# Interface mutations in a nanobody against a RelE/ParE family toxin

The target is a type II toxin-antitoxin system RelE/ParE family toxin from an unclassified Cenarchaeum; the sequence shown may be one domain of it.

Target sequence: MTSEVKWILVQSRQYEKHRKRYQHDQNVSKTLCERLKSLQDAKDPERLGDIKVGPLNGAYGTRLSKSVRLLFMVDRGAKIIRLLGIGDHKNVYHHD

Starting nanobody, with both chains numbered sequentially as shown: EVQLVESGGGLVQAGGSLRLSCVASGILVEYDALAWYRQPPGNERDWVATIYYDTYRYADSVKGRFTVSRDNAKNTLYLQMNSLEPEDTATYYCWDYNDSIWGQGTLVTVSS

Predicted complex (target, then binder):
């Protein structure tokens, strides 16, 4: 069994505002809970998302519903996953 | 507006100690994830230490020599640096993960 330091999930201010917009969407909220647990427990959280490019370079996105994504960033040094936002704009997560 | 202002840098001989301060406004250091980073001359910014609630994490290069802490009443993050080495020479920055905000930096120079 490998020695493990748990990932810390840190909510950005933008993520907090976005989460409030979805707080009454039961499907998004349920999936978000599942994704956050999976991220926290993962050996390689990057594999749970797709890399994004452009202004969000180095960020990853993972689906919460058909059109809604969770955007996150992985800081391996501090072992922190920064939760950057929740959005349903398909182009917000595109860039180099 | 969130601001982070570092201070306490200076010139110190190898083996010496310094304590850096980062005074925050617009946030409460008690609740945010906060870190120290450093940028050696001509190099990229390197992670040093992170504090979030009861979790304290350190880069391998500083473990046992540096201690991150905070004073919630003064809304201030600290970095106690002991047994300083010339390779610790850098500009030290305070970082707020929640707001993605850097401080202005404070220069530490460690002479042999």
């Amino acid at each position: 069994m490998t020695s493990e330091v748990k990932w810390i999930l840190v909510q950005s201010r933008q993520y907090e505002k976005h989460r409030k917009r979805y707080q009454h969407d039961q499907n998004v909220s349920k999936t978000l809970c599942e994704r956050l647990k999976s991220l926290q427990d993962a050996k390689d959280p990057e594999r749970l998302g797709d890399i994004k490019v452009g202004p969000l370079n180095g960020a990853y996105g993972t689906r919460l519903s058909k059109s809604v994504r969770l955007l996150f960033m992985v800081d391996r040094g501090a072992k922190i996953i920064r939760l950057l936002g929740i959005g349903d704009h398909k182009n917000v997560y595109h860039h180099d | 507006e969130v601001q982070l202002v570092e201070s306490g840098g200076g010139l110190v001989q190898a083996g010496g100690s310094l304590r850096l301060s980062c005074v925050a406004s617009g946030i409460l250091v008690e609740y945010d994830a906060l870190a120290w980073y450093r940028q050696p001359p001509g190099n990229e910014r390197d992670w040093v230490a992170t504090i979030y609630y009861d979790t304290y994490r350190y880069a391998d290069s500083v473990k046992g020599r540096f201690t991150v802490s905070r004073d919630n009443a003064k809304n201030t993050l600290y970095l106690q640096m002991n047994s300083l080495e010339p390779e610790d020479t850098a500009t030290y920055y305070c970082w707020d993960y929640n707001d993605s905000i850097w401080g202005q930096g404070t220069l530490v120079t460690v002479s042999s």

Every structure and every outcome described here is the output of a computational model; none has been measured in an experiment.

## T55W/W95T

The first step changes the starting design in two loops, with T55->W in CDR2 and W95->T in CDR3. Variant T55W/W95T, scored against the target, shows a large predicted loss in affinity, so the starting design remains the best design so far. There, T55 packs against target I8, while W95 only grazes target R82. Neither new residue has a reliably placed contact in the model. W is much bulkier than T and may not fit beside I8, but the paired mutations cannot be separated.

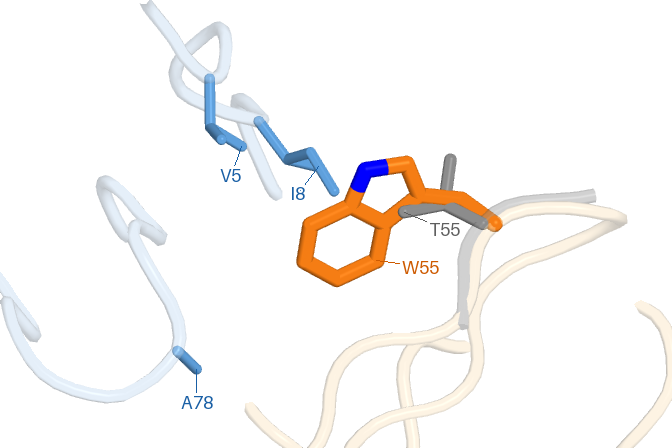
T55->W in CDR2, laid onto the earlier design's pose, near target V5, I8 and A78, with the old side chain in gray, the new one in orange and the target's residues in blue. In every panel, a dashed line is a polar contact in that particular model; some don't hold up in repeat predictions, and the text doesn't count them.

## R57Y

R57, at the end of CDR2, becomes Y. This mutation is predicted to weaken affinity for the target greatly, and it is not kept. The R57 side chain hydrogen-bonds to the backbone of target K6, A78 and K79 and also packs against target I8. The model does not place Y57 with confidence. A plausible reason is that Y, though polar at its tip, lacks the charge and the several hydrogen-bonding groups of R.

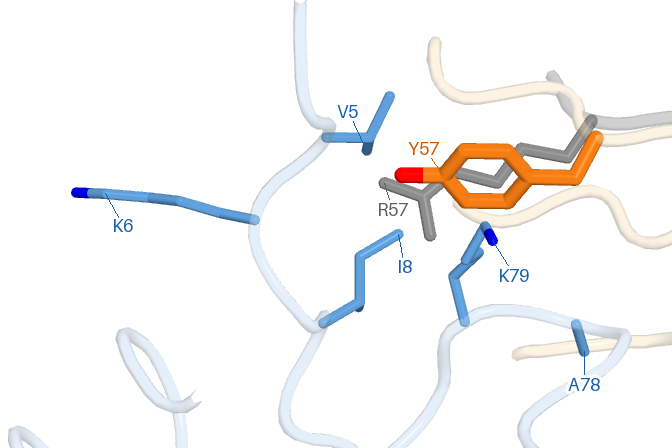
R57->Y beside target V5, K6, I8, A78 and K79.

## Y97Q

Y97->Q, in CDR3, is likely a serious setback by the model's prediction, and the best design so far stands. Y97 lies against target I80 and R82, and its backbone hydrogen-bonds to R82. Q97 has no dependable predicted placement. Q is polar but not aromatic, so the likely loss is the broad ring surface that covers I80 and R82.

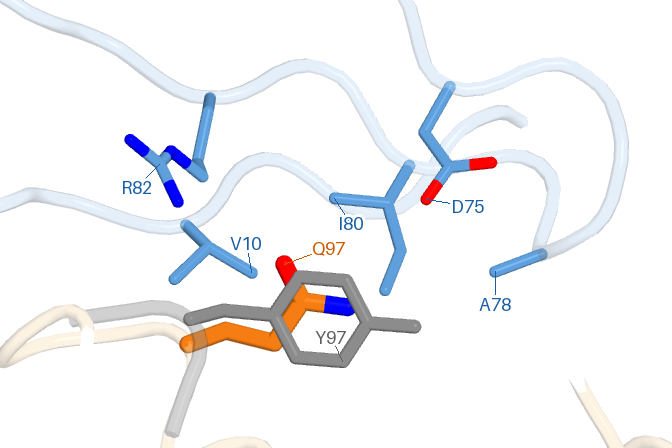
Y97->Q beside target V10, D75, A78, I80 and R82.

## D32H/W95F

Here D32->H in CDR1 is combined with W95->F in CDR3. Should the binder carry both, its affinity for the target is predicted to rise, and the pair is carried forward as the best design so far. D32 had a salt bridge with target R13; H32 makes no lasting contact. F95, by contrast, packs against target R82, which W95 barely reached.

Elsewhere, N98 now packs against target V10, while Y37 loses its hydrogen bond to target D75, Y52 its packing on V10, and Y97 its backbone hydrogen bond to R82. The new F95 contact may help, but the step does not isolate it from D32->H.

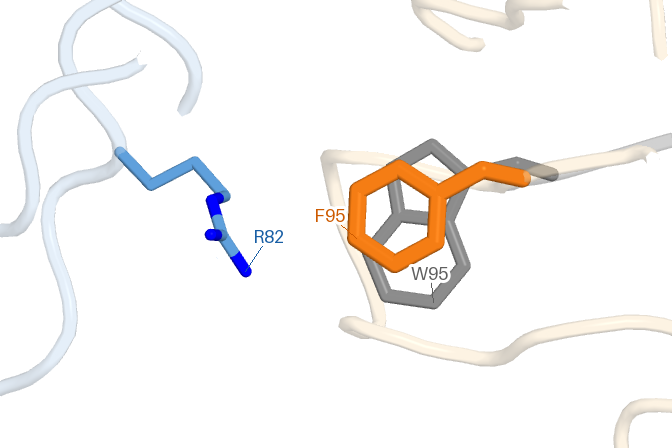
W95->F in CDR3 beside target R82.

## R57F

R57->F is now tried on the improved background. Introducing it is predicted to decrease affinity for the target greatly, so R57 stays. In the best design so far, R57 packs against target V5 and I8 and hydrogen-bonds to the backbone of K6, A78 and K79. F57 has no trustworthy position in the model. F is hydrophobic and could in principle suit V5 and I8, but its side chain cannot form hydrogen bonds like those of R.

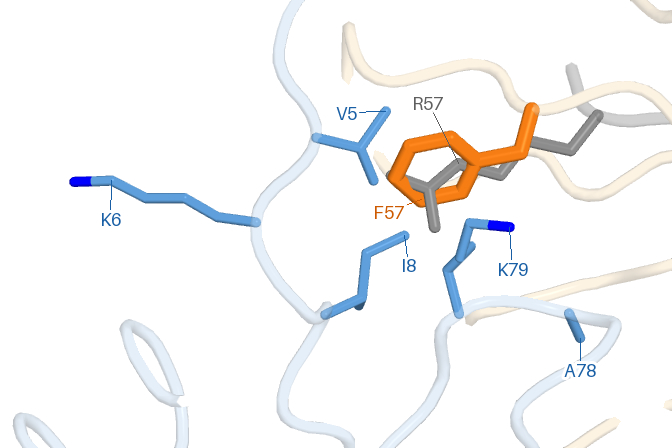
R57->F beside target V5, K6, I8, A78 and K79.

## R57L/Y97N

This step joins R57->L in CDR2 to Y97->N in CDR3. The call on the pair is much worse predicted binding, and neither mutation is kept. R57 gives up its backbone hydrogen bonds and its packing on target V5 and I8; Y97 gives up its packing on target D75, I80 and R82. Neither replacement is confidently placed. L lacks the polar groups of R and N lacks the ring of Y, so both changes may contribute, in unknown shares.

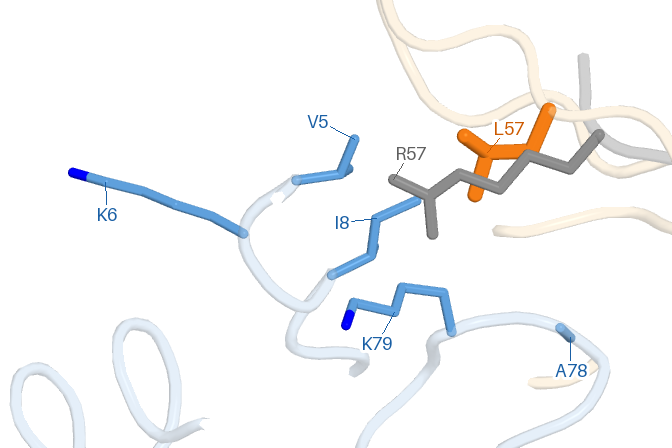
R57->L beside target V5, K6, I8, A78 and K79.

## R57Y/S100N

R57->Y returns, now with S100->N in CDR3. Variant R57Y/S100N, scored against the target, gives a large predicted loss in affinity, and the best design so far is unchanged. Y57 is placed this time: it packs against target V5, I8 and K79 and hydrogen-bonds to the backbone of K6, but the bonds to the backbone of A78 and K79 are gone. N100 keeps the hydrogen bond that S100 makes to target R82, and Y97 gains packing on A78. The missing R57 bonds may explain the loss, although S100->N was not tested alone.

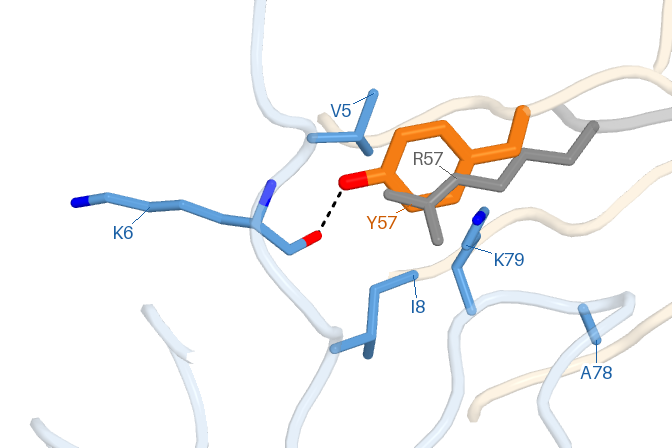
R57->Y beside target V5, K6, I8, A78 and K79.

## Y97F/N98W

Two neighbors in CDR3 change together, Y97->F and N98->W. The pair is predicted to weaken affinity for the target greatly and is dropped. F97 still packs against target I80 and R82, exchanging D75 for V10. W98 spreads over target Q11, S12, R13 and E16, but the N98 side chain's hydrogen bond to the backbone of Q11 disappears, as do R57's bonds to the backbone of A78 and K79. Bulky W may disturb the surrounding fit; the contacts do not show which mutation matters more.

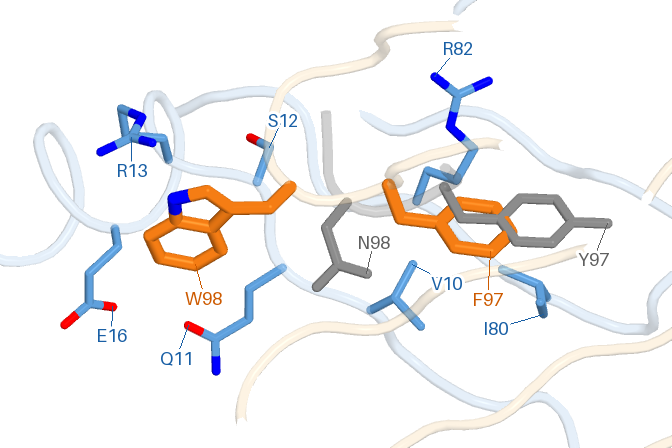
Y97->F and N98->W beside target V10, Q11, S12, R13, E16, I80 and R82.

## N98E/S100D

This step places two acidic residues in CDR3, N98->E and S100->D. The pair is likely a large setback, according to the prediction, and is not adopted. E98 still packs against target V10 but loses the hydrogen bond to the backbone of Q11. D100 replaces the hydrogen bond to target R82 with a salt bridge, and Y37 regains its hydrogen bond to D75. Opposite charges suit D100 and R82, so this contact alone does not explain the loss; the missing bond at position 98 might.

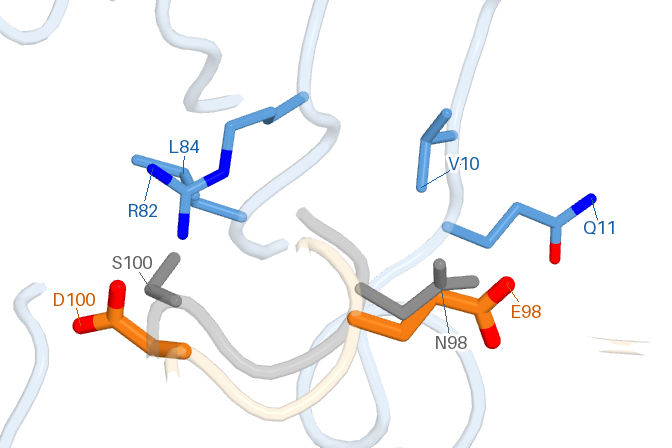
N98->E and S100->D beside target V10, Q11, R82 and L84.

## N98M

N98->M is tested alone. Should the binder carry it, its affinity for the target is predicted to fall, plainly but not drastically, and N98 is retained. M98 keeps the packing on target V10, and Y52 gains packing there too. What disappears is the side-chain hydrogen bond to the backbone of Q11, which hydrophobic M is poorly suited to replace. This suggests that packing on V10 is not sufficient at this position.

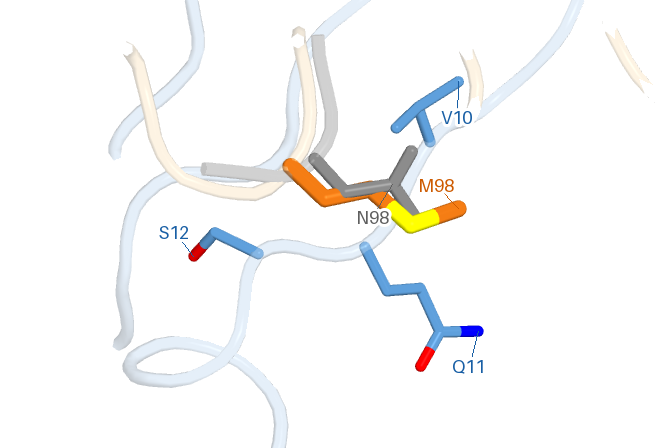
N98->M beside target V10, Q11 and S12.

## R57E

R57->E reverses the charge at the end of CDR2. Introducing it is predicted to decrease affinity for the target greatly, so the best design so far keeps R57. E57 merely brushes target A78, losing both the packing on V5 and I8 and the hydrogen bonds to the backbone of K6, A78 and K79. E is shorter than R and oppositely charged, which probably makes it a poor substitute.

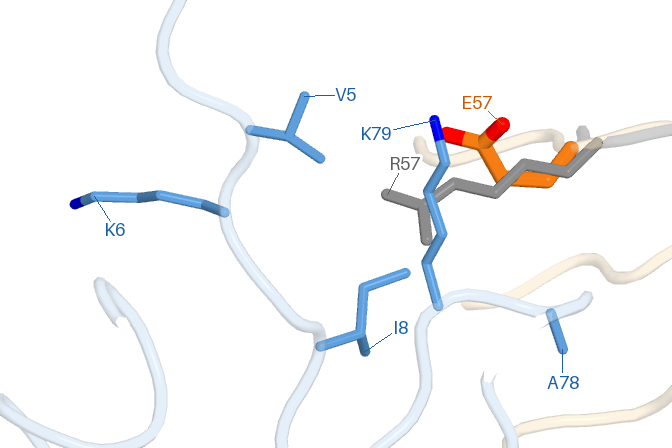
R57->E beside target V5, K6, I8, A78 and K79.

## N98S

N98->S keeps a polar side chain but shortens it. The call is worse predicted binding, a plain loss, and the mutation is rejected. S98 comes only marginally close to target V10, Q11, S12 and R13, where N98 packed against V10 and hydrogen-bonded to the backbone of Q11. The smaller side chain probably reaches too little of this surface.

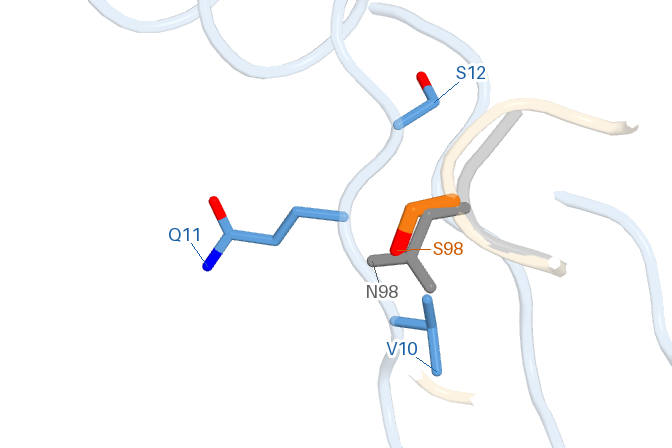
N98->S beside target V10, Q11 and S12.

## A33R/Y97G

A33->R in CDR1 is paired with Y97->G in CDR3. Variant A33R/Y97G, scored against the target, shows a large predicted loss in affinity, and both original residues remain. A33 packs against target V10, and Y97 against D75, I80 and R82; neither replacement is reliably positioned. G has no side chain to restore the Y97 packing, while R puts a large charge beside hydrophobic V10. Either could be harmful, and the step does not divide the effect.

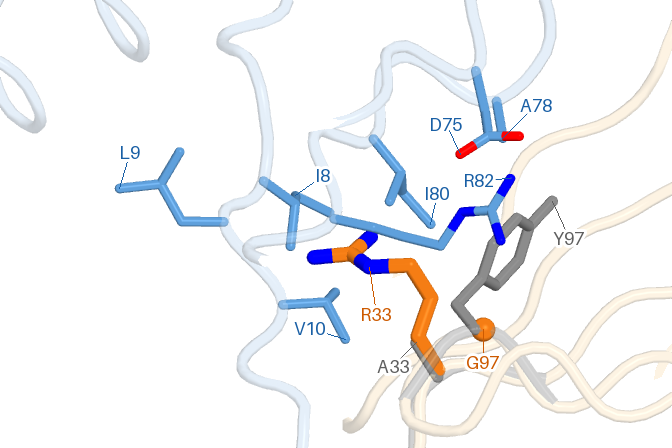
A33->R and Y97->G, laid onto the earlier design's pose, near target I8, L9, V10, D75, A78, I80 and R82.

## R57K/N98T

R57->K preserves the positive charge in CDR2, while N98->T alters CDR3. Together they are predicted to weaken affinity for the target greatly, and neither is carried forward. The model gives no secure placement for K57 or T98, so the contacts of R57 and N98 cannot be assumed to survive. K has fewer hydrogen-bonding groups than R, which may matter, but the accompanying N98->T leaves the cause open.

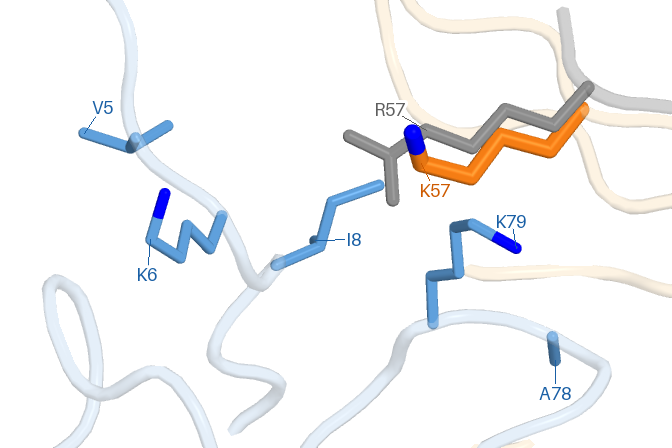
R57->K beside target V5, K6, I8, A78 and K79.

## Y97L

Y97->L is likely a large setback in the model's prediction, and the best design so far stays as it was. L97 still packs against target R82 but no longer against D75 or I80. D99 gains packing on target R13, evidently without compensating. L is hydrophobic but lacks an aromatic ring, so hydrophobicity alone appears insufficient here.

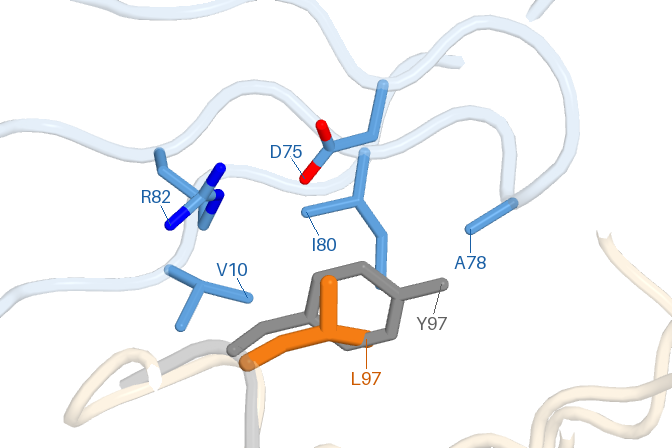
Y97->L beside target V10, D75, A78, I80 and R82.

## F95S/N98R

Here F95->S and N98->R both alter CDR3. Should the binder carry them, its affinity for the target is predicted to fall greatly, and neither is kept. S95 loses the packing on target R82. R98 forms a salt bridge with target E16 and packs on R13 and E16, but it also sets a like charge close to R13 and loses the N98 contacts with V10 and the backbone of Q11. That repulsion may offset the salt bridge, though the loss of F95 is an equally open explanation.

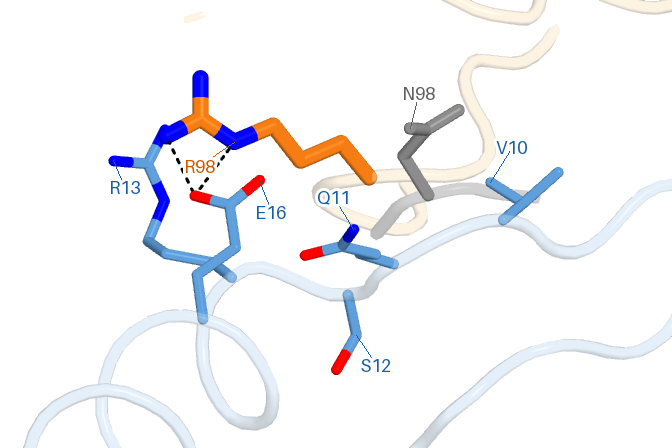
N98->R beside target V10, Q11, S12, R13 and E16.

## S100R

S100->R is tested alone. Introducing it is predicted to decrease affinity for the target greatly, so S100 remains. R100 packs against target R82 in place of the hydrogen bond, and both F95 and Y97 lose their packing on R82. Two positive charges brought together probably repel, making R a poor choice here.

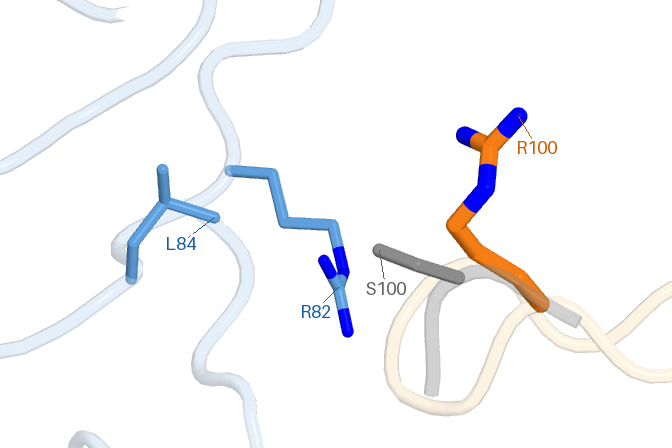
S100->R beside target R82 and L84.

## R57W/Y97F

R57->W in CDR2 joins Y97->F in CDR3. The call is much worse predicted binding, and the best design so far is unchanged. W57 packs against target I8, A78 and I80 and keeps a hydrogen bond to the backbone of A78, but loses those to K6 and K79. F97 retains the contacts of Y97 and adds A78, while T55 loses I8. The lost R57 bonds are a possible cause, but the pairing leaves this unproven.

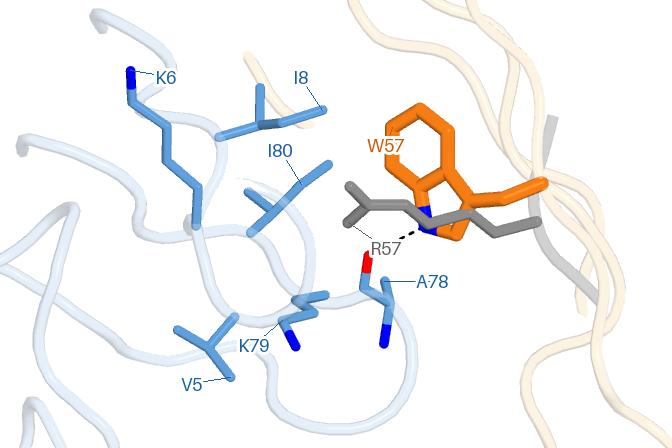
R57->W beside target V5, K6, I8, A78, K79 and I80.

## T50L

T50->L changes CDR2 alone. Variant T50L, scored against the target, shows a predicted gain in affinity, and the mutation is carried forward. T50 barely met target A78 and I80, whereas L50 packs against both. The larger, nonpolar side chain probably suits this hydrophobic patch better.

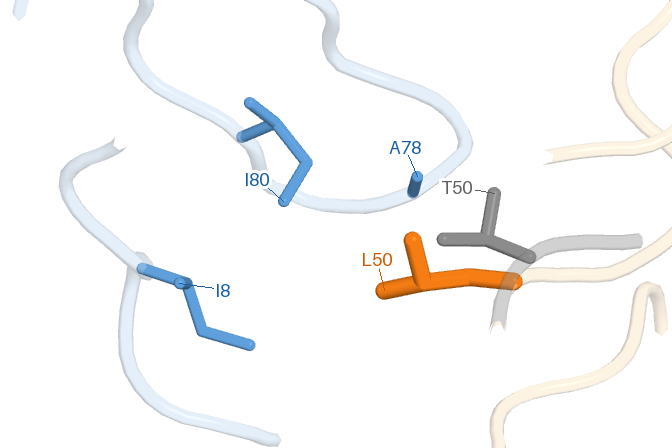
T50->L beside target I8, A78 and I80.

## The final design

The overall best design carries D32->H, T50->L and W95->F, and is predicted to bind better than the starting design.

Final nanobody: EVQLVESGGGLVQAGGSLRLSCVASGILVEYHALAWYRQPPGNERDWVALIYYDTYRYADSVKGRFTVSRDNAKNTLYLQMNSLEPEDTATYYCFDYNDSIWGQGTLVTVSS

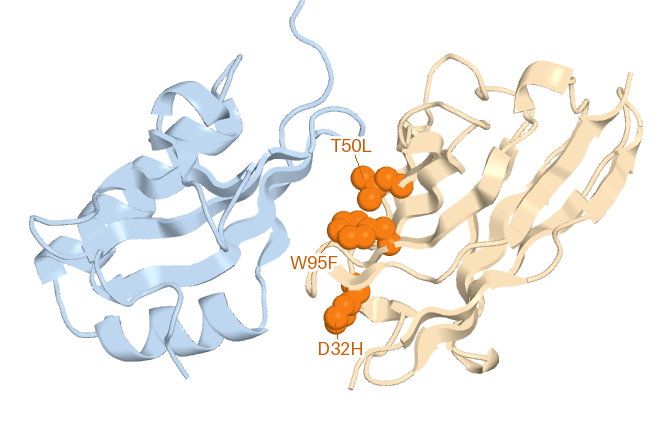
The whole final complex, with the target in pale blue, the binder in pale orange and the side chains that differ from the start as orange spheres.

## What this target wants from a binder

The predictions favor keeping R at position 57, where a long, positively charged side chain hydrogen-bonds to the target's backbone around K6 and A78 and packs on V5 and I8. Y, F and E each fail alone; L, K and W fail only in company, so their own effects are less certain.

Position 97 favors aromatic Y against target D75, I80 and R82. Q and L are poor alone, while F was never separated from a second mutation. At position 98, N combines packing on V10 with a hydrogen bond to the backbone of Q11; M and S each cost affinity, and the larger or charged replacements appeared only in pairs.

Position 50 favors a nonpolar side chain such as L over A78 and I80. F95 offers a plausible aromatic contact with R82, though its benefit remains tied to D32->H. S100 is best left small and polar: R beside R82 should be avoided, while N and D remain unresolved. More broadly, the predictions advise against giving up R57's bonds to the target's backbone for hydrophobic packing alone.